Side-chain changes in a minibinder against a bacterial BFN domain-containing protein

The starting design is an 80-residue, four-helix minibinder that sits across strands, loops and helices of a bacterial BFN domain-containing protein. All structures and binding outcomes described here come from computation, and none is measured.

Target sequence: MIAMDVLGVQSVLPSDTPVVLLRESNGERMLPIFIGLREAKAIGLAMAGQDPPRPMTHDLLATLLETFSVAVEQVVVTDLRDRTFFAEVTLRGPVGIEVVSARPSDAIALAVRTGAPVLVAEEVVDEAGFVPPPSDESADPSDTPAAEAQVEEFRAFLDSVDPDDFEA

Starting binder sequence: PEEILELLEKLYKYVEKAPVSVLRGVLYPMRLIYKVMKKEGLDVNQRVRNRFAAVVDLIFKRRGLNEFQKAAFYAYMLMQ

Folding the sequences together gives this model.
């Protein structure tokens, strides 16, 4: 099991499909999980600390668990089968520990709401994980002139290379 | 302007023939190009979006990487 941080939700190109993006707490791999638009909104609101005028479904779920003195102990993304991710929620209550199946989107929304750790099975990260390119962590909006200069340097590189010179 | 479309076309031809070993490194310039696209408001231009996506698709296809790994790249790029 690999501990992962929830980085946020984004729509991805070109279809603008919503994903929640996780990152290894002690590593470089990132894991996207395709989710529905409503679930993306729920996760995004919880991460922004916004309390809507009426409870959303995941807010109500967390309130019900708290009302009955049930803690969300952890969330685990356990498997990836046929392009579908599977998750489990570990609950600790007065009568003991229970593990329930859940959609990863719902489990993650609950984890963000309650502060529970998110874990992912190693084989899931091995199959669907991605090491991002080397990043310039200083690449903020004030560094746009530097980014433009680097793009022009890369353009000059492309102009200097004849693709037909590559060995087959 | 048309400069970004021309750049993406040159990059597509490079990616078509470059050794697979160098293609991971190409993702860094792709992120920089997207930042320039965003500054110039070209990130909503359908022609530019389609050419950008075509280059990324080819990189991931040639590297043998799946749709999840491609989605992770896009999500990471957009979280700038």
């Amino acid at each position: 099991m690999i501990a992962m941080d929830v980085l946020g939700v984004q729509s991805v190109l070109p279809s603008d499909t919503p994903v929640v993006l996780l990152r290894e707490s002690n590593g470089e791999r990132m894991l996207p999980i395709f989710i529905g638009l409503r679930e993306a909104k729920a996760i995004g609101l919880a991460m922004a600390g916004q309390d809507p005028p009426r409870p959303m479904t995941h807010d109500l779920l967390a309130t019900l668990l708290e009302t009955f003195s049930v803690a969300v102990e952890q969330v685990v993304v356990t498997d990836l089968r046929d392009r579908t991710f599977f998750a489990e929620v570990t609950l600790r209550g007065p009568v003991g520990i229970e593990v329930v199946s859940a959609r990863p989107s719902d489990a993650i929304a609950l984890a963000v709401r309650t502060g529970a750790p998110v874990l992912v099975a190693e084989e899931v990260v091995d199959e669907a994980g991605f090491v991002p390119p080397p990043s310039d962590e200083s690449a903020d909006p004030s560094d746009t002139p530097a980014a433009e200069a680097q793009v022009e340097e890369f353009r000059a590189f492309l102009d200097s290379v004849d693709p037909d010179d590559f060995e087959a | 302007p048309e400069e970004i479309l021309e750049l993406l076309e040159k990059l597509y031809k490079y990616v078509e023939k470059a050794p697979v070993s160098v293609l991971r490194g190409v993702l860094y310039p792709m992120r920089l190009i997207y930042k320039v696209m965003k500054k110039e408001g070209l990130d909503v231009n359908q022609r530019v979006r389609n050419r950008f996506a075509a280059v990324v698709d080819l990189i991931f296809k040639r590297r043998g990487l799946n749709e999840f790994q491609k989605a992770a790249f896009y999500a990471y790029m957009l979280m700038q």

Binder helix 4 lies on the target's strands, around target Gln10, Leu21, Pro32 and Phe34. Helix 3 meets the target loop containing Leu13 and Pro14, helix 2 runs from target Pro133 to the helix bearing target Glu148, and helix 1 covers target Phe154 through Phe166. Each candidate is made from the incumbent, the best design so far, and compared with it.

The first candidate, p.Glu67Gln, changes a helix 4 glutamate that forms a salt bridge with target Arg83. On this prediction, the change would make binding weaker, and it is dropped. The candidate cannot be placed reliably on the target. Glutamine has a similar shape but no charge, so loss of the ion pair is a plausible cause.

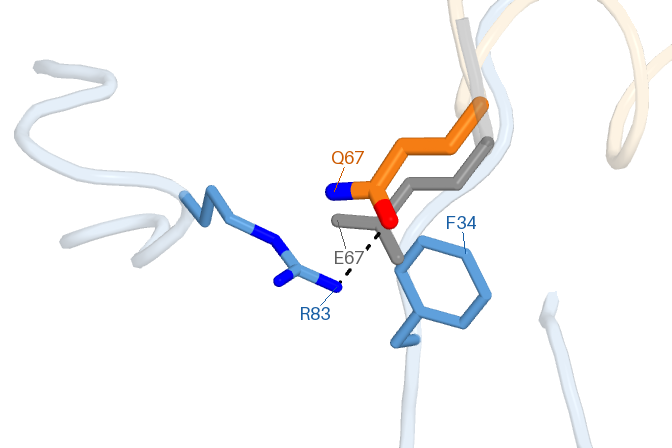
Binder p.Glu67Gln, with the old side chain in gray, the new one in orange, and target Phe34 and Arg83 in blue. Dashes in these pictures mark polar contacts in a single prediction; the text goes by what most predictions agree on, which may be fewer bonds.

In helix 2, p.Tyr28Ile replaces a tyrosine that hydrogen-bonds to target Gln150. As modelled, it renders the binder about as sticky toward the target as before, and Tyr28 stays. Isoleucine only grazes target Pro133 and Pro134. Binder Leu32 gains target Ala147 while binder Phe73 loses target Pro133, so the hydrogen bond seems either minor or easily offset.

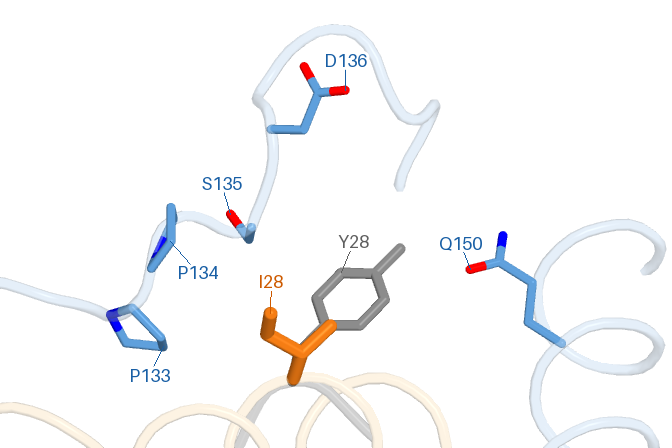
Binder p.Tyr28Ile with target Pro133, Pro134 and Gln150.

The change p.Lys17Asn affects a helix 1 lysine that rests on target Pro163 and Phe166 and pairs with target Asp164. The predicted outcome is a binder likely looser than the incumbent, so Lys17 stays. Asparagine finds no lasting partner, and binder Ile33 loses target Val151. The short, neutral side chain probably lacks both the reach and the charge for this site.

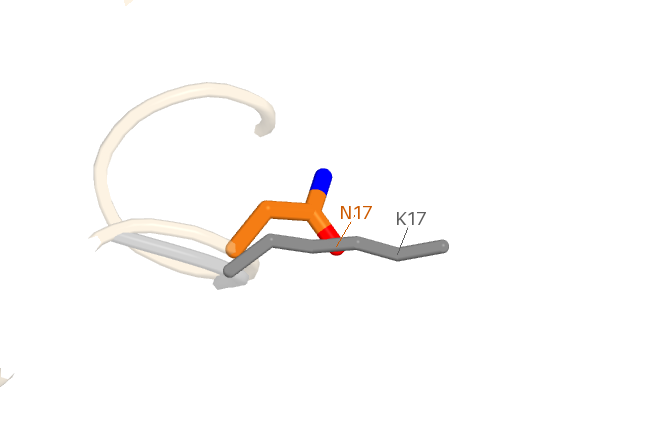
Binder p.Lys17Asn, with the old binder overlaid on the new pose and no target residue near enough to draw.

In helix 4, p.Leu78Met replaces a leucine that lies against target Gln10. On this prediction, it would make binding much stronger, and the candidate becomes the incumbent. Methionine keeps target Gln10 and adds target Val12 and Leu13. Binder Arg49 also gains target Leu13, although binder Phe73 loses target Pro133. The longer, unbranched side chain appears to reach a hydrophobic patch that leucine misses.

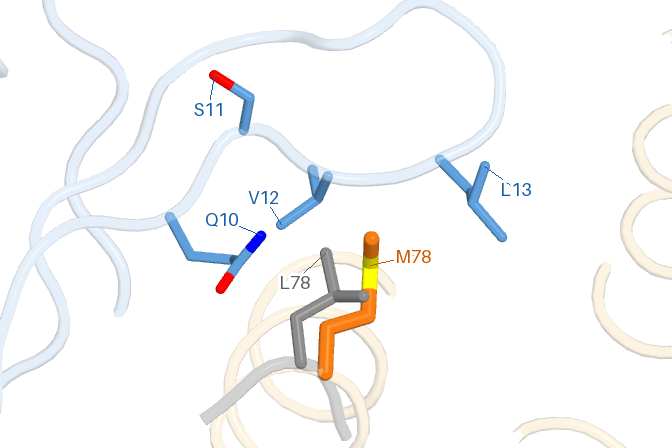
Binder p.Leu78Met with target Gln10, Ser11, Val12 and Leu13.

One helical turn away, p.Tyr74Trp enlarges a residue that touches target Val12 and Leu13. In the model, it renders the binder less sticky, and it is set aside. Tryptophan keeps both contacts and adds a hydrogen bond to the backbone of target Leu13. However, binder Tyr34 loses target Leu13, and binder Lys35 and Arg49 lose their bonds to the target backbone at Pro141 and Pro14. Accommodating the larger ring may cost more than its new bond returns.

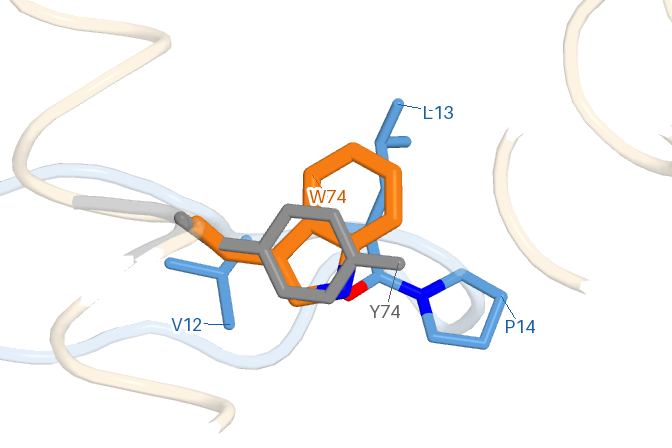
Binder p.Tyr74Trp with target Val12, Leu13 and Pro14.

In helix 3, p.Arg49His replaces an arginine that contacts target Leu13, bonds to the backbone of target Pro14 and forms a salt bridge with target Asp16. The computed outcome is a binder likely far looser than the incumbent, and Arg49 stays. Histidine retains only target Leu13. Among other shifts, binder Tyr34 and Ala53 leave the same loop. Shorter and mostly uncharged, histidine presumably cannot reproduce arginine's polar interactions.

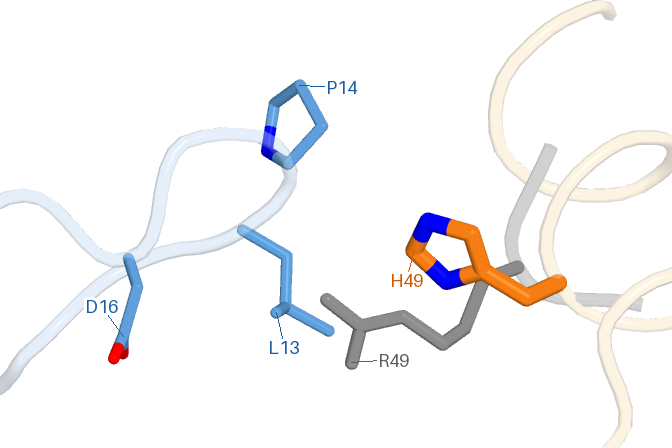
Binder p.Arg49His with target Leu13, Pro14 and Asp16.

The candidate p.Leu27Phe + p.Lys39Tyr alters helix 2 twice. Binder Leu27 touches target Pro133, while binder Lys39 touches target Thr144 and pairs with target Glu148. On this prediction, the combination would make binding weaker, and neither change is kept. Phenylalanine adds target Phe130, and tyrosine keeps target Thr144 without the salt bridge. The lost charge pair may outweigh the added packing, but the two effects cannot be separated.

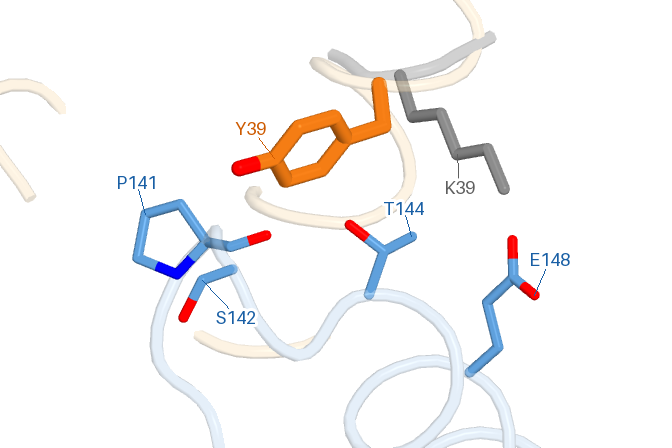
Binder p.Lys39Tyr with target Pro141, Ser142, Thr144 and Glu148.

In helix 4, p.Glu67Tyr + p.Ala72Leu replaces the partner of target Arg83 and an alanine that sits against target Pro32 and Phe130. As modelled, the pair renders the binder far less sticky, and it is dropped. No dependable arrangement of the complex emerges. Loss of the negative charge, crowding by leucine in a space that fits a methyl group, or both could be responsible.

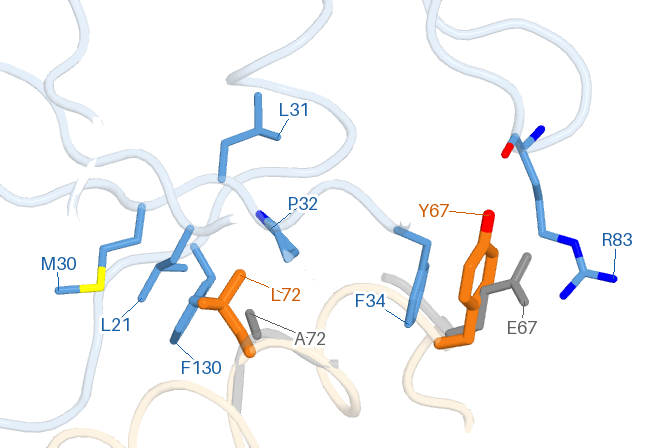
Binder p.Glu67Tyr + p.Ala72Leu with target residues including Met30, Pro32, Arg83 and Phe130.

The change p.Tyr74Ala removes the ring that lies on target Val12 and Leu13. The predicted outcome is a binder likely much looser than the incumbent, which stands. Alanine reaches only target Val12, and binder Lys35 loses its bond to the backbone of target Pro141. A methyl group is probably too small to cover this hydrophobic patch.

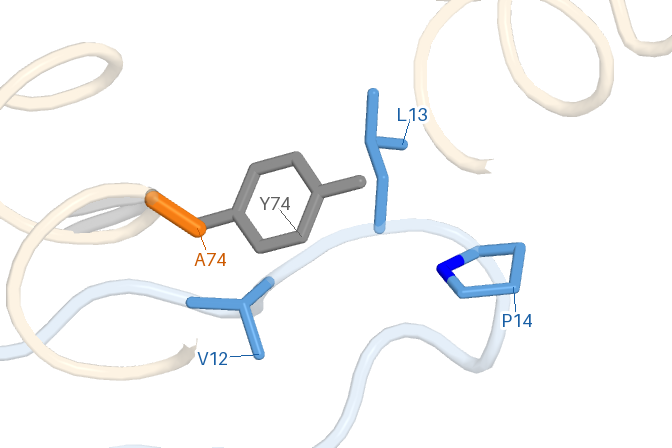
Binder p.Tyr74Ala with target Val12, Leu13 and Pro14.

In helix 2, p.Tyr34Met replaces another tyrosine in contact with target Leu13. On this prediction, it would make binding far weaker, so Tyr34 stays. Methionine merely brushes target Leu13, and binder Met78 loses both target Val12 and Leu13. New contacts at binder Tyr28 and Phe73 do not appear to compensate. The ring may help organize the packing around target Leu13, besides touching it directly.

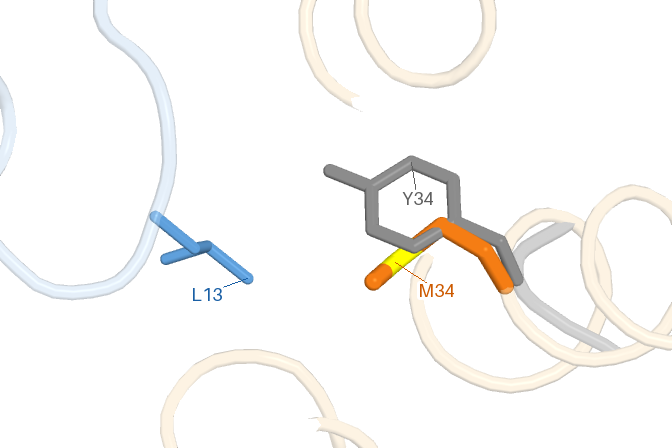
Binder p.Tyr34Met with target Leu13.

The candidate p.Tyr74Leu puts a branched aliphatic side chain in place of the ring on target Val12 and Leu13. In the model, it renders the binder stickier, and it joins p.Leu78Met in the incumbent. Leucine keeps both contacts. Binder Arg31 gains target Pro134 and Ser135, and binder Gln46 bonds to the backbone of target Pro14, though binder Lys35 loses its backbone bond. Read alongside tryptophan and alanine, this suggests that a medium-sized hydrophobic residue covers the patch without crowding it.

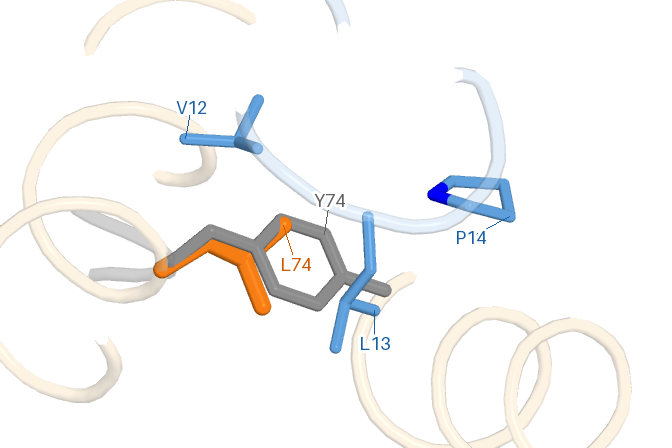
Binder p.Tyr74Leu with target Val12, Leu13 and Pro14.

In helix 3, p.Asn50Tyr replaces an asparagine that scarcely reaches target Pro14. The computed outcome is a binder likely on par with the incumbent, and Asn50 stays. Tyrosine settles on target Pro14 and hydrogen-bonds to target Ser15. Meanwhile binder Gln46, Lys17 and Val36 lose interactions with target Pro14, Asp164 and Val151, respectively, so gains and losses may cancel.

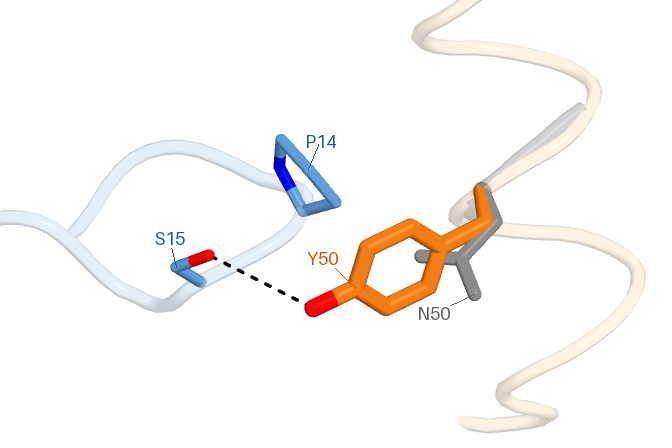
Binder p.Asn50Tyr with target Pro14 and Ser15.

The change p.Phe73Ile replaces a helix 4 ring that, in the incumbent, contacts target Phe130 and Pro133. On this prediction, it would make binding much weaker, and it is dropped. Isoleucine holds only target Phe130. Binder Arg31 loses target Pro134 and Ser135, and binder Tyr28 loses its bond to target Gln150. Aromatic faces pack well against proline, and this one may help seat the target's proline-rich loop.

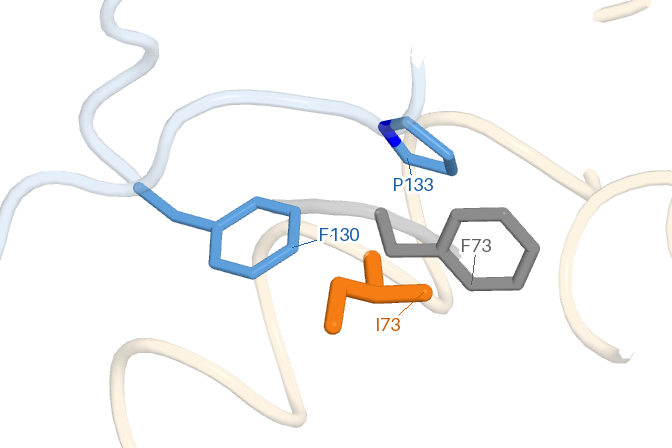
Binder p.Phe73Ile with target Phe130 and Pro133.

The candidate p.Leu32Lys + p.Ala75Ile changes a helix 2 leucine lying on target Gln150 and a helix 4 alanine facing target Gln10 and Leu21. As modelled, it renders the binder far less sticky, and the incumbent stands. The binder's placement is too uncertain to assign contacts. Isoleucine could push helix 4 off the target's strands, or lysine could bury a charge, but neither change is tested alone.

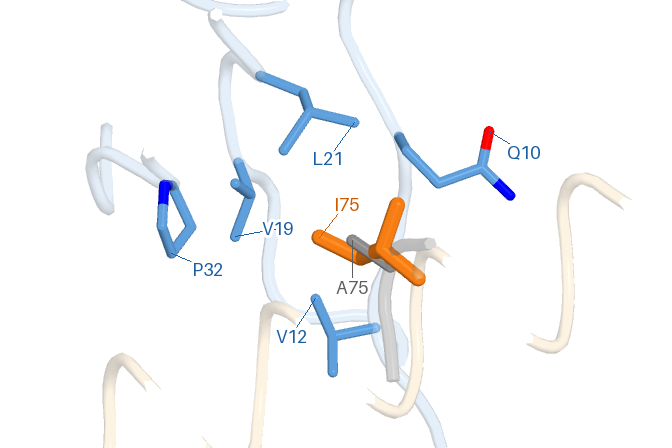
Binder p.Ala75Ile with target Gln10, Val12, Val19, Leu21 and Pro32.

In helix 2, p.Arg24Lys replaces an arginine that hydrogen-bonds to the backbone of target Val131. The predicted outcome is a binder likely level with the incumbent, and Arg24 stays. Lysine makes no persistent contact with the target, which suggests that the bond contributes little, perhaps because water can replace it.

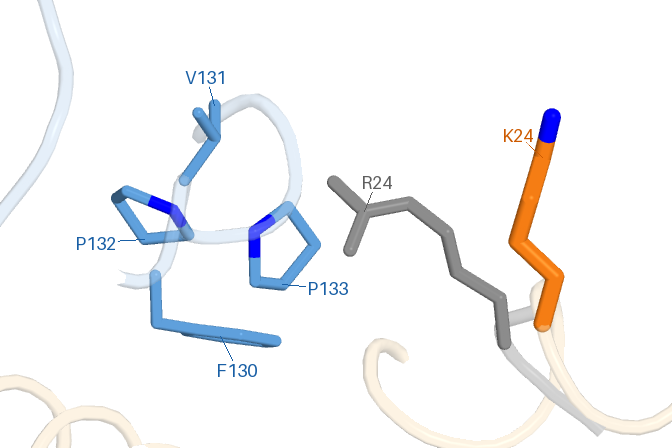
Binder p.Arg24Lys with target Phe130, Val131, Pro132 and Pro133.

The candidate p.Leu11Thr + p.Arg31Met spans helices 1 and 2. Binder Leu11 touches target Phe154 and Leu158, while binder Arg31 lies on target Pro133 and Ser135 and bonds to the backbone of target Pro134. On this prediction, the pair would make binding stronger, and both changes enter the incumbent. Threonine keeps only target Phe154, and methionine only target Pro133. Binder Leu27 gains target Phe130 and binder Ile33 gains target Phe154, while binder Tyr76 loses target Leu21. The direct contacts do not explain the gain. Neighboring residues may pack better, but neither change can be credited alone.

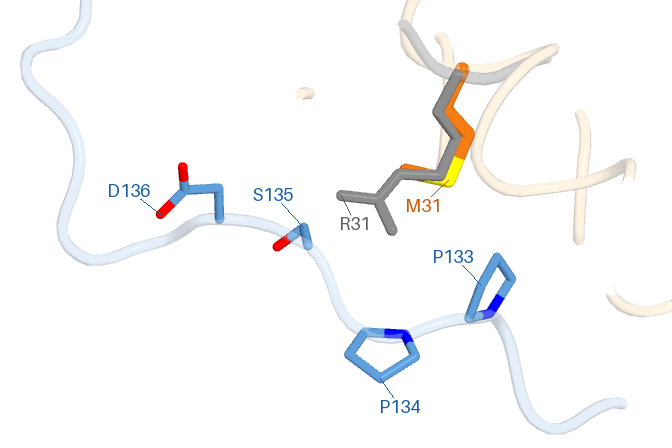
Binder p.Arg31Met with target Pro133, Pro134, Ser135 and Asp136.

In helix 4, p.Phe68His replaces a ring nestled among target Phe34, Leu80, Arg83, Phe85 and Ala128. In the model, it renders the binder neither clearly more nor less sticky, and Phe68 stays. Histidine keeps the same neighbors, although binder Glu67 loses its salt bridge with target Arg83. A flat ring may be enough for this pocket.

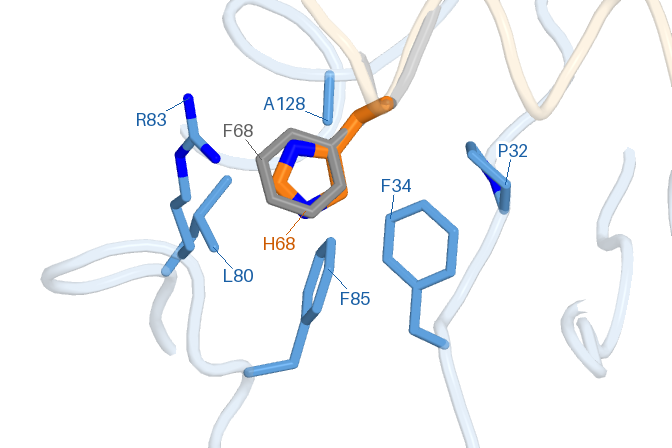
Binder p.Phe68His with target Phe34, Leu80, Arg83, Phe85 and Ala128.

The best design of the series carries p.Leu11Thr + p.Arg31Met + p.Tyr74Leu + p.Leu78Met. Its predicted binding ranks far above that of the starting design, and its interface is modelled with confidence.

Final binder sequence: PEEILELLEKTYKYVEKAPVSVLRGVLYPMMLIYKVMKKEGLDVNQRVRNRFAAVVDLIFKRRGLNEFQKAAFLAYMMMQ

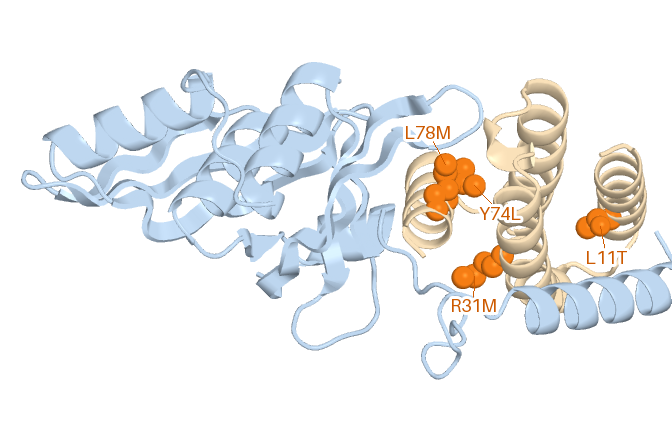
The whole final complex, with the target in pale blue, the binder in pale orange and the side chains that differ from the start as orange spheres.

The predictions favor, above all, well-fitted hydrophobic cover for target Val12 and Leu13: a long, flexible methionine at binder position 78, a medium-sized leucine at 74 and a tyrosine at 34. They also favor arginine at binder position 49 to reach target Pro14 and Asp16, phenylalanine at 73 against target Phe130 and Pro133, and lysine at 17 near target Pro163. Glutamate is preferred at binder position 67 beside target Arg83, although one candidate loses that salt bridge without an evident net cost. Binder Thr11 and Met31 are favored as a pair.

Binder positions 24, 28, 50 and 68 tolerate the substitutions tried, with 68 tested only as a ring. The predictions disfavor a very small or very large residue at binder position 74, removal of the rings at 34 and 73, and loss of charge at 17, 49 or 67. Larger residues at binder Ala72 and Ala75, lysine at 32, and aromatic residues at 27 and 39 also call for caution, though that evidence comes only from paired changes.